# Substitutions in a minibinder against a HicB-like antitoxin

The target is a bacterial protein containing a HicB-like antitoxin domain.

Target sequence: MRKTQQLTAIIEREEKGYVSLCPELDIASQGDTIEEARSNLVEALELFFETADPSEIQDRLITEVFITRLEVSVG

Starting binder sequence: RRGIVFENHKDYARQALALAREHPEYFPLSPEEIALLERLLSTPNDGSAEAEAVRWEAFKLLQVVQRAYREYVREQRRQ

This is the structural model for those sequences.
């Protein structure tokens, strides 16, 4: 039984495919599809949790990330 | 955010080169692979199409090394 951690993934299109970013930890990945970019980011995050000092993990996970949509006036 | 992704991949490259230097039997990199990672490290983080292309070219190798590193860490814990 593994403990689970909620983290944010921001996925953005680039010319060659997609990049993914976890803003809480500044860990990134990429892939040819959205799903590949997401799953590759999960791999990178799992490696981070397997190798990082527990105290470093706690300090970085205190960061709050809020996601919302905005409507703004443009030109 | 593109700047953060680029710097993250440079960190991956530094890690990969260090692993290959410290543990070449677990992380063998060819001269061509080493040159690719060093090229990424020497590429300015300026948002240009050229910088993004170098990052995209290098990532396939970086992912291979990261997966190997994960396996290495798991192996060391069993000993």
């Amino acid at each position: 039984m593994r403990k689970t951690q909620q983290l944010t993934a921001i996925i953005e299109r680039e010319e060659k495919g997609y990049v993914s970013l976890c803003p809480e930890l500044d860990i990134a990945s990429q892939g040819d599809t959205i799903e590949e970019a997401r799953s590759n980011l999960v791999e990178a995050l799992e490696l981070f949790f397997e190798t990082a000092d527990p105290s470093e993990i706690q300090d970085r996970l205190i960061t709050e990330v809020f996601i919302t949509r905005l409507e703004v006036s443009v030109g | 955010r593109r700047g953060i992704v680029f710097e993250n991949h440079k960190d991956y490259a530094r890690q990969a080169l260090a692993l290959a230097r410290e543990h070449p039997e677990y992380f063998p990199l060819s001269p061509e692979e080493i040159a690719l990672l060093e090229r990424l490290l020497s590429t300015p983080n300026d948002g240009s199409a050229e910088a993004e292309a170098v990052r995209w070219e290098a990532f396939k190798l970086l992912q291979v090394v990261q997966r190997a590193y994960r396996e290495y860490v798991r192996e060391q814990r069993r000993q």

All structures and binding effects here are computed, and it would take experiments to confirm them.

## Candidate 1: Q63F

The starting binder is the first parent. Its Gln63, in helix 3, rests against target Asn40 and hydrogen-bonds to it. Looking at Q63F, the predicted binding verdict is strongly unfavorable.

No reliable bound arrangement emerges, so the new contacts are unknown. Phenylalanine cannot replace the amide's hydrogen bond and may be too bulky for this polar spot.

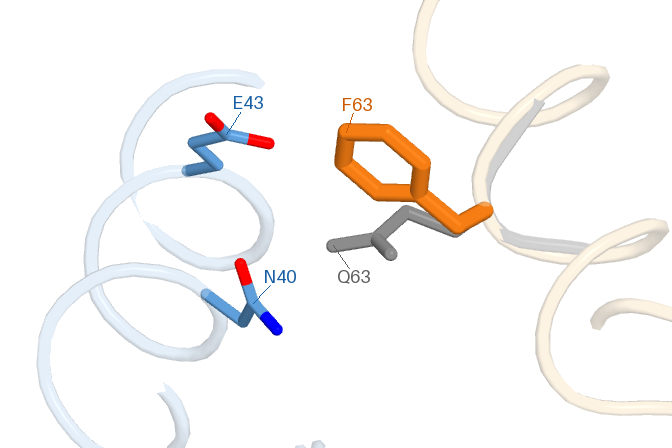
Q63F overlaid on the parent's pose near target Asn40 and Glu43, with the old side chain gray, the new one orange and target residues blue. Each close-up shows one of several predicted models, with close polar atoms joined by dashes; only those that persist from model to model count as bonds in the text.

## Candidate 2: R77N

Binder Arg77, near the end of helix 3, hydrogen-bonds to the backbone of target Glu50. R77N is predicted to disfavor complex formation heavily.

The variant cannot be placed on the target with confidence. Asparagine is probably too short to reach that backbone, and it removes a positive charge near an acidic patch.

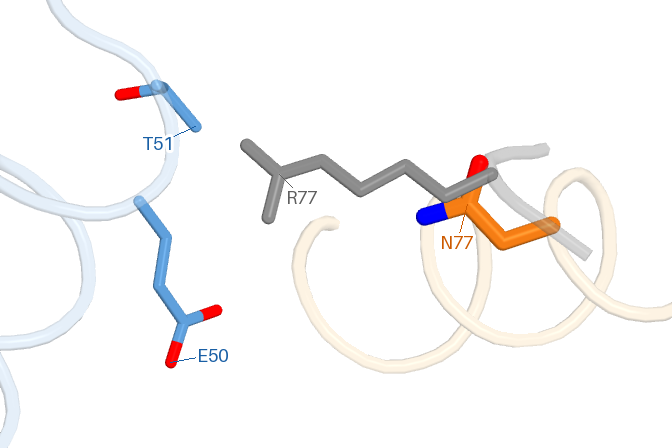
R77N overlaid on the parent's pose, with target Glu50 and Thr51.

## Candidate 3: W56R

Trp56, in binder helix 3, hydrogen-bonds to target Glu14 and lies across Lys16, Gly17, Tyr18, Gln30 and Gly31. Assuming the binder acquires W56R, the complex is expected to be far less stable.

There is no dependable structure to inspect, but a flexible, charged arginine is plausibly a poor replacement for a broad ring covering the target's loop and strands.

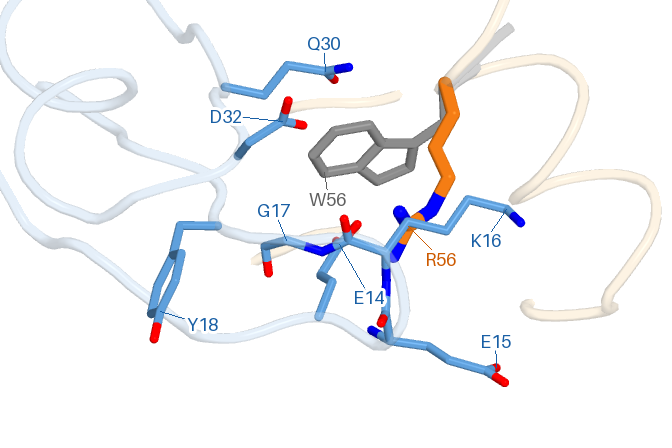
W56R overlaid on the parent's pose, near target Glu14, Lys16, Gly17 and Gln30.

## Candidate 4: R70N

Binder Arg70, in helix 3, lies against target Glu46, Leu47 and Glu50, forming salt bridges with both glutamates. In the prediction, R70N seems to hurt binding severely.

How this variant would sit is unresolved. A short, neutral asparagine presumably gives up both the charge pairing and the packing that arginine's long side chain supplies.

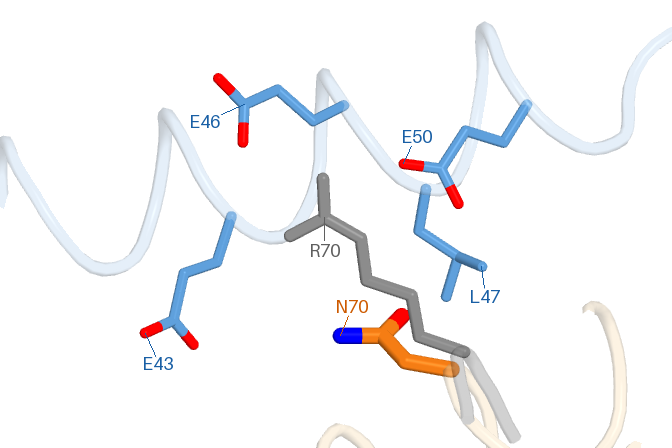
R70N overlaid on the parent's pose, with target Glu43, Glu46, Leu47 and Glu50.

## Candidate 5: Y12V

Tyr12, in binder helix 1, hydrogen-bonds to the backbone of Ala28 in a target strand. The Y12V variant's predicted affinity is much lower than the parent's.

Again, no clear binding mode appears. Valine has neither tyrosine's reach nor its hydroxyl, so helix 1 may lose an anchor. The starting binder remains the parent.

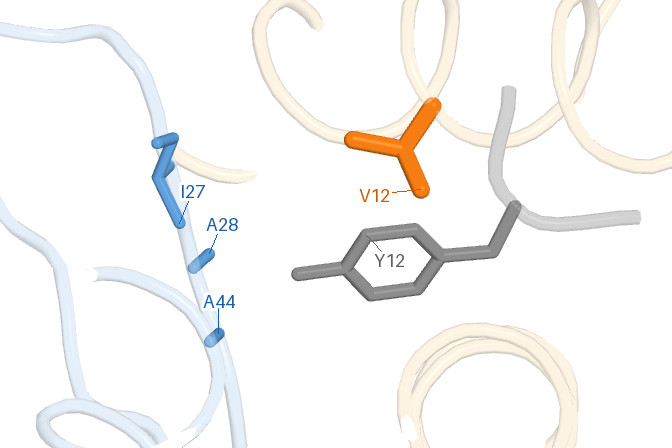
Y12V with target Ile27, Ala28 and Ala44.

## Candidate 6: N8I

Binder Asn8, in helix 1, touches target Ile27 and Ala28 and hydrogen-bonds to the Ala28 backbone. The computed binding verdict for N8I: improved.

Ile8 packs against target Asp26 and Ala28, and binder Arg67 now leans on target Glu43. The binder's Arg1, Ile4 and His9 lose packing with target Leu21, Asp26 and Ala28, respectively. A hydrophobic side chain against the strand may be worth more than the lost hydrogen bond, since burying an amide means stripping away its water. N8I is carried forward in the new parent.

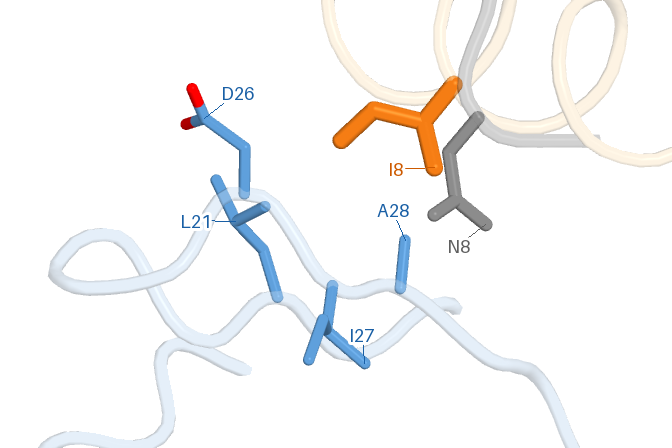
N8I with target Leu21, Asp26, Ile27 and Ala28.

## Candidate 7: F59W

Phe59, in binder helix 3, sits against target Ser29 and Gln30. For F59W, the predicted binding verdict is very unfavorable.

Trp59 touches the same residues, but contacts shift elsewhere. Binder Glu52 gains contacts with target Glu14 and Glu15, binder Trp56 trades its backbone hydrogen bond with target Gln30 for a bond to Glu14, and binder Val5 leaves target Val19. The larger ring may wedge the binder out of position.

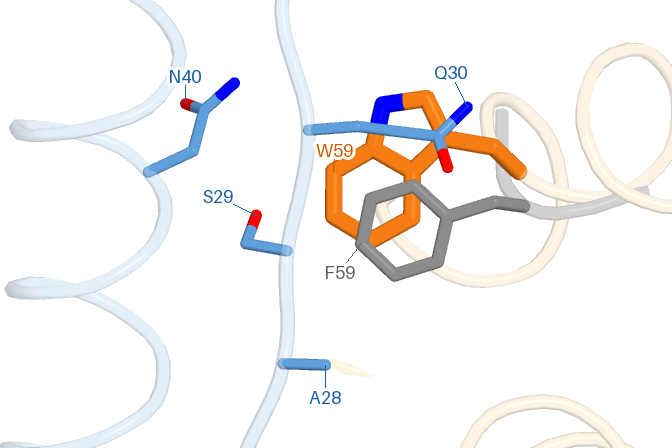
F59W with target Ala28, Ser29, Gln30 and Asn40.

## Candidate 8: W56F

In the current parent, Trp56 covers target Lys16, Gly17, Gln30 and Gly31 and makes a backbone hydrogen bond to Gln30. As modelled, W56F likely leaves complex formation about unaffected.

Phe56 keeps all of these contacts except Gly31, while binder His9 gains contacts with target Ala28 and Ser29. A smaller aromatic ring apparently covers enough of this surface. With no clear advantage to the substitution, the parent keeps Trp56.

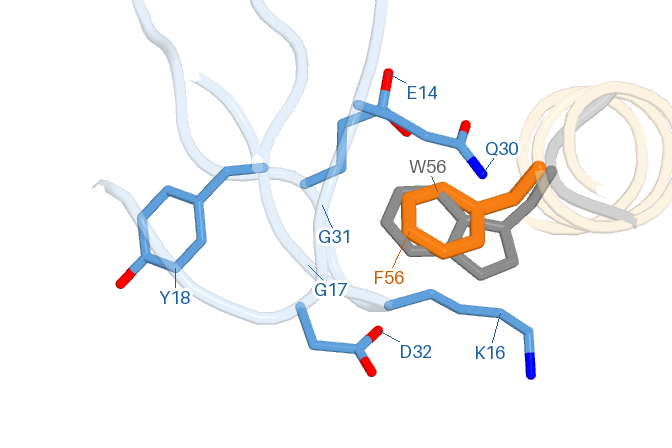
W56F near target Lys16, Gly17, Gln30 and Gly31.

## Candidate 9: Y12N

The parent's Tyr12 still hydrogen-bonds to the backbone of target Ala28. If the binder acquires Y12N, the complex is predicted to be less stable.

Asn12 makes no lasting contact with the target. Binder Gln63 moves its hydrogen bond from target Asn40 to Ser29, and binder Arg67 loses its packing against target Glu43. Asparagine is polar but probably too short to span the gap, and the parent is unchanged.

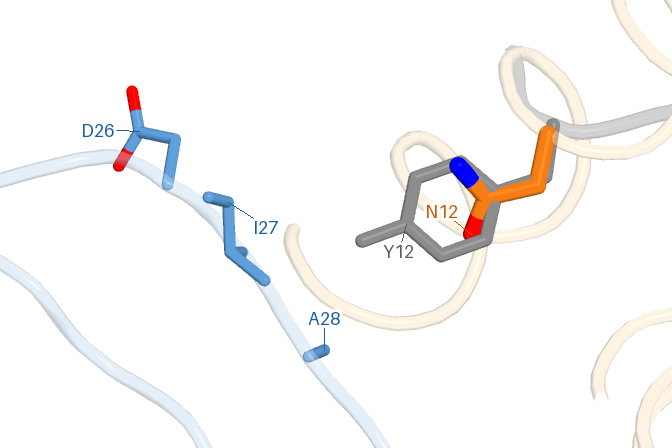
Y12N with target Asp26, Ile27 and Ala28.

## Candidate 10: F59G

This substitution removes the side chain of binder Phe59, which rests on target Ser29 and Gln30. According to the prediction, F59G seems to help binding.

Gly59 only grazes target Gln30. Binder Gln63 exchanges its hydrogen bond to target Asn40 for bonds to Ser29 and the Gln30 backbone, and binder Glu57 gains a salt bridge with target Lys16. Binder Arg55 loses its bond to target Gln30, and binder Trp56 its contact with target Gly31.

Glycine usually costs helix stability, but here removing the ring may let neighboring residues settle against the target. F59G joins N8I in the parent.

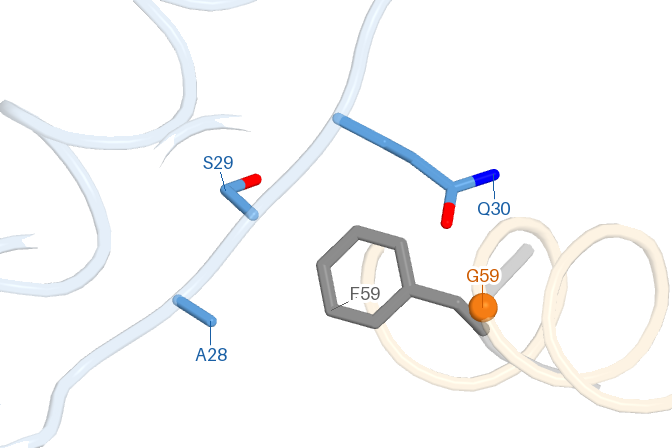
F59G with target Ala28, Ser29 and Gln30.

## Candidate 11: V73T

Val73, in binder helix 3, packs against target Thr51. The computed binding verdict for V73T: essentially steady.

Thr73 keeps that contact, and binder Arg55 regains its hydrogen bond to target Gln30. Threonine has nearly the shape of valine, and the site seems to tolerate a hydroxyl. The parent retains Val73.

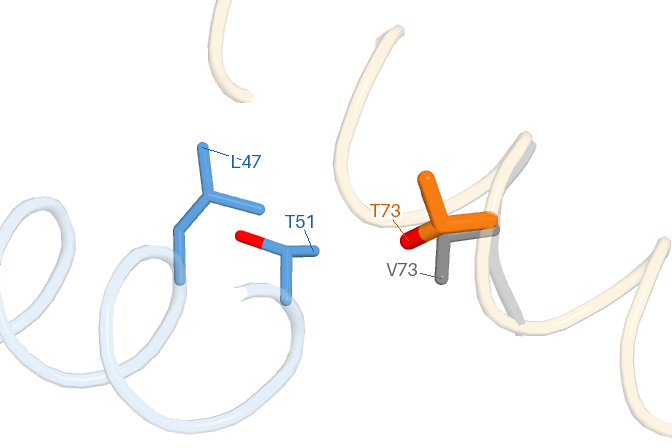
V73T with target Leu47 and Thr51.

## Candidate 12: Y12Q

Glutamine now replaces binder Tyr12, the hydrogen-bond partner of the target's Ala28 backbone. Looking at Y12Q, the predicted verdict on binding is unfavorable.

Gln12 preserves the bond, and binder His9 adds one to target Gln30, so the contacts alone do not explain the result. Perhaps a flexible side chain costs more to hold in place than a rigid ring.

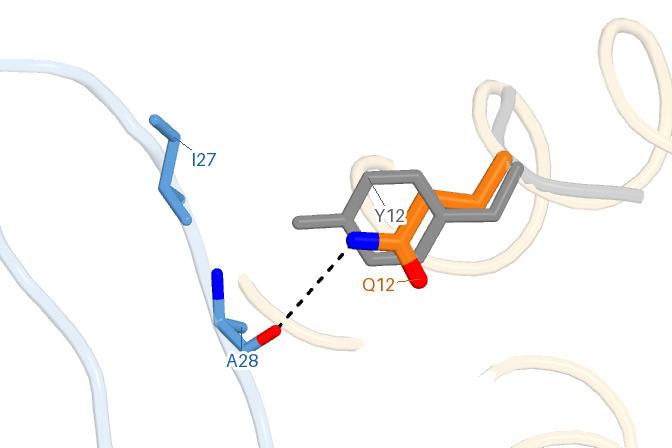
Y12Q with target Ile27 and Ala28.

## Candidate 13: Y12F

This substitution keeps the ring of binder Tyr12 and removes the hydroxyl that bonds to target Ala28. As computed, Y12F likely disfavors complex formation.

Phe12 has no persistent target contact, although binder Gln66 picks up packing against target Ala44. Because the two side chains differ only by the hydroxyl, the comparison suggests that its hydrogen bond matters.

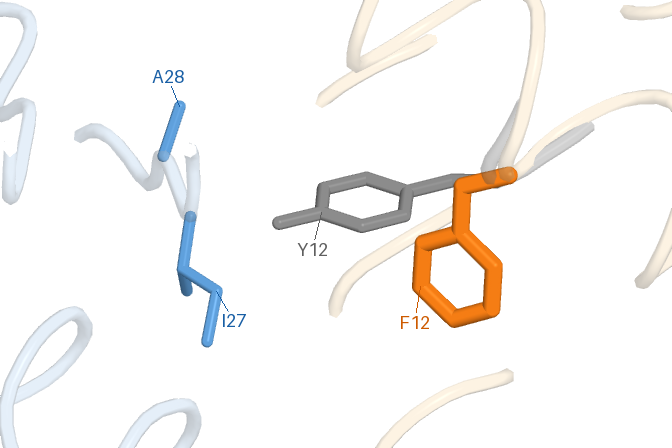
Y12F with target Ile27 and Ala28.

## Candidate 14: Y12W

A larger aromatic residue takes the place of binder Tyr12, which bonds to the backbone of target Ala28. Assuming the binder acquires Y12W, the complex is expected to be less stable.

Trp12 loses that bond and reaches target Leu47 instead. The binder's Ile8, His9 and Trp56 gain contacts with target Ile27, Gln30 and Gly31, respectively. These additions apparently cannot make up for a well-placed hydroxyl, and Tyr12 stays.

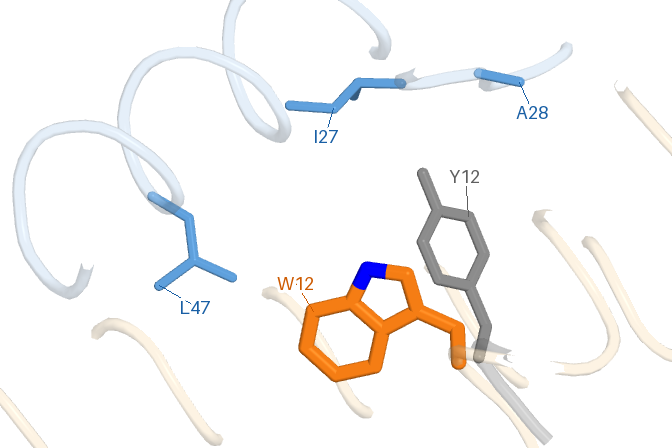
Y12W with target Ile27, Ala28 and Leu47.

## Candidate 15: W56R

W56R returns, now in the parent carrying N8I and F59G, where Trp56 lies on target Lys16, Gly17 and Gln30. The variant's modelled affinity is lower than the parent's.

Arg56 forms a salt bridge with target Glu14 and keeps the Lys16 contact and the backbone hydrogen bond to Gln30, but stops packing against Gly17 and Gln30. Binder Glu57 loses its salt bridge to target Lys16, while binder His9 and Arg55 gain contacts with target Ala28 and Gln30. Since phenylalanine is tolerated and arginine fares poorly in both parents, an aromatic face is probably what counts.

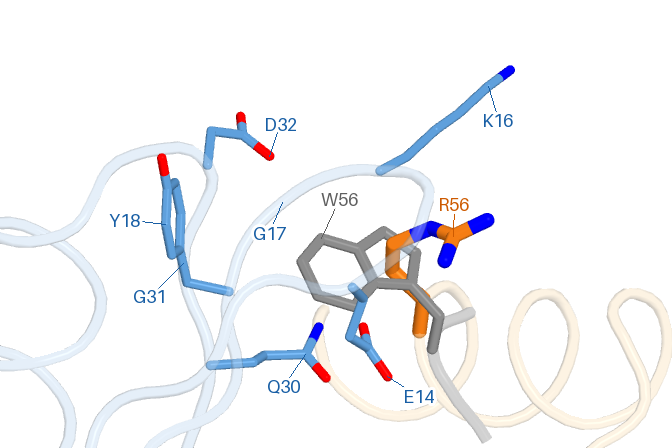
W56R near target Glu14, Lys16, Gly17 and Gln30.

## Candidate 16: V73A

Alanine shortens binder Val73, which touches target Thr51. In the prediction, V73A seems to matter little for binding.

Ala73 only brushes Thr51, and binder Arg55 again bonds to target Gln30. Together with V73T, this suggests that the packing here contributes little. The substitution is not carried forward.

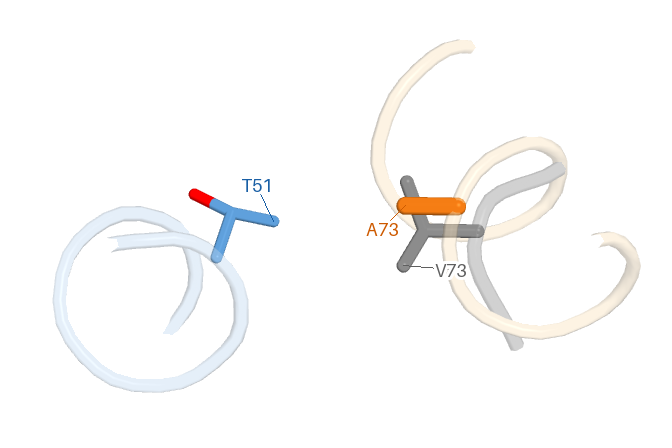
V73A with target Thr51.

## Candidate 17: G59H

Histidine puts a ring at binder Gly59, which has only a glancing contact with target Gln30. The predicted binding verdict for G59H: worsened.

His59 lies against target Ser29 and Gln30, and binder Gln63 swings from Ser29 back to target Asn40. Binder Arg55 and Trp56 gain hydrogen bonds to target Gln30 and Glu14, but binder Glu57 and Val5 part from target Lys16 and Val19. As with phenylalanine and tryptophan, a ring here probably crowds the target strand. The parent keeps Gly59.

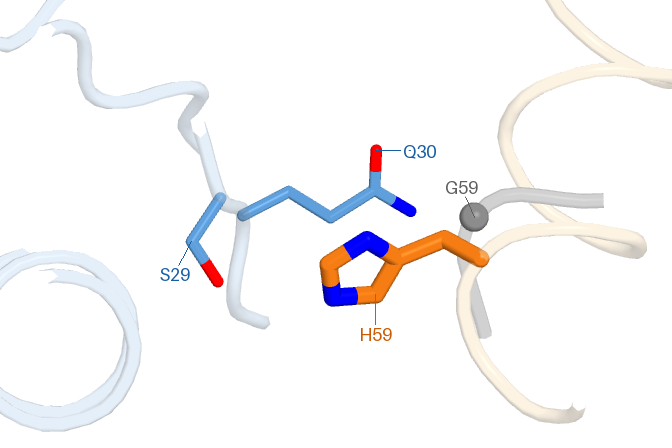
G59H with target Ser29 and Gln30.

## What this target wants from a binder

The best design carries N8I and F59G, and its predicted binding is far better than that of the starting binder.

Final binder sequence: RRGIVFEIHKDYARQALALAREHPEYFPLSPEEIALLERLLSTPNDGSAEAEAVRWEAGKLLQVVQRAYREYVREQRRQ

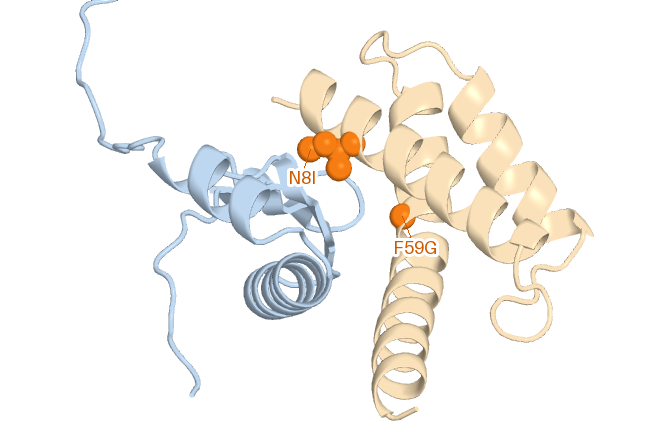
The whole final complex, with the target pale blue, the binder pale orange and side chains that differ from the start as orange spheres.

Along the target strand around Asp26 and Ala28, the predictions favor hydrophobic isoleucine over asparagine at binder position 8. At position 12 they favor tyrosine over every replacement tried, apparently for its combination of rigid ring and hydroxyl.

Over target Lys16, Gly17 and Gln30, they favor an aromatic residue at binder position 56, either tryptophan or phenylalanine. Position 59 does best with glycine, which seems to leave room for binder Gln63 to bond with target Ser29 and Gln30, and for binder Glu57 to pair with target Lys16.

The target's acidic helix, bearing Glu43, Glu46 and Glu50, is predicted to suit long, positive side chains. Substitutions support this for binder Arg70 and Arg77, while the case for Arg67 and Arg74 rests on modelled salt bridges alone. Binder position 73 accepts valine, threonine or alanine.

In the binder, the predictions argue against rings at position 59, phenylalanine at 63, arginine at 56, asparagine at 70 or 77, and replacing Tyr12, even where a substitution adds contacts elsewhere.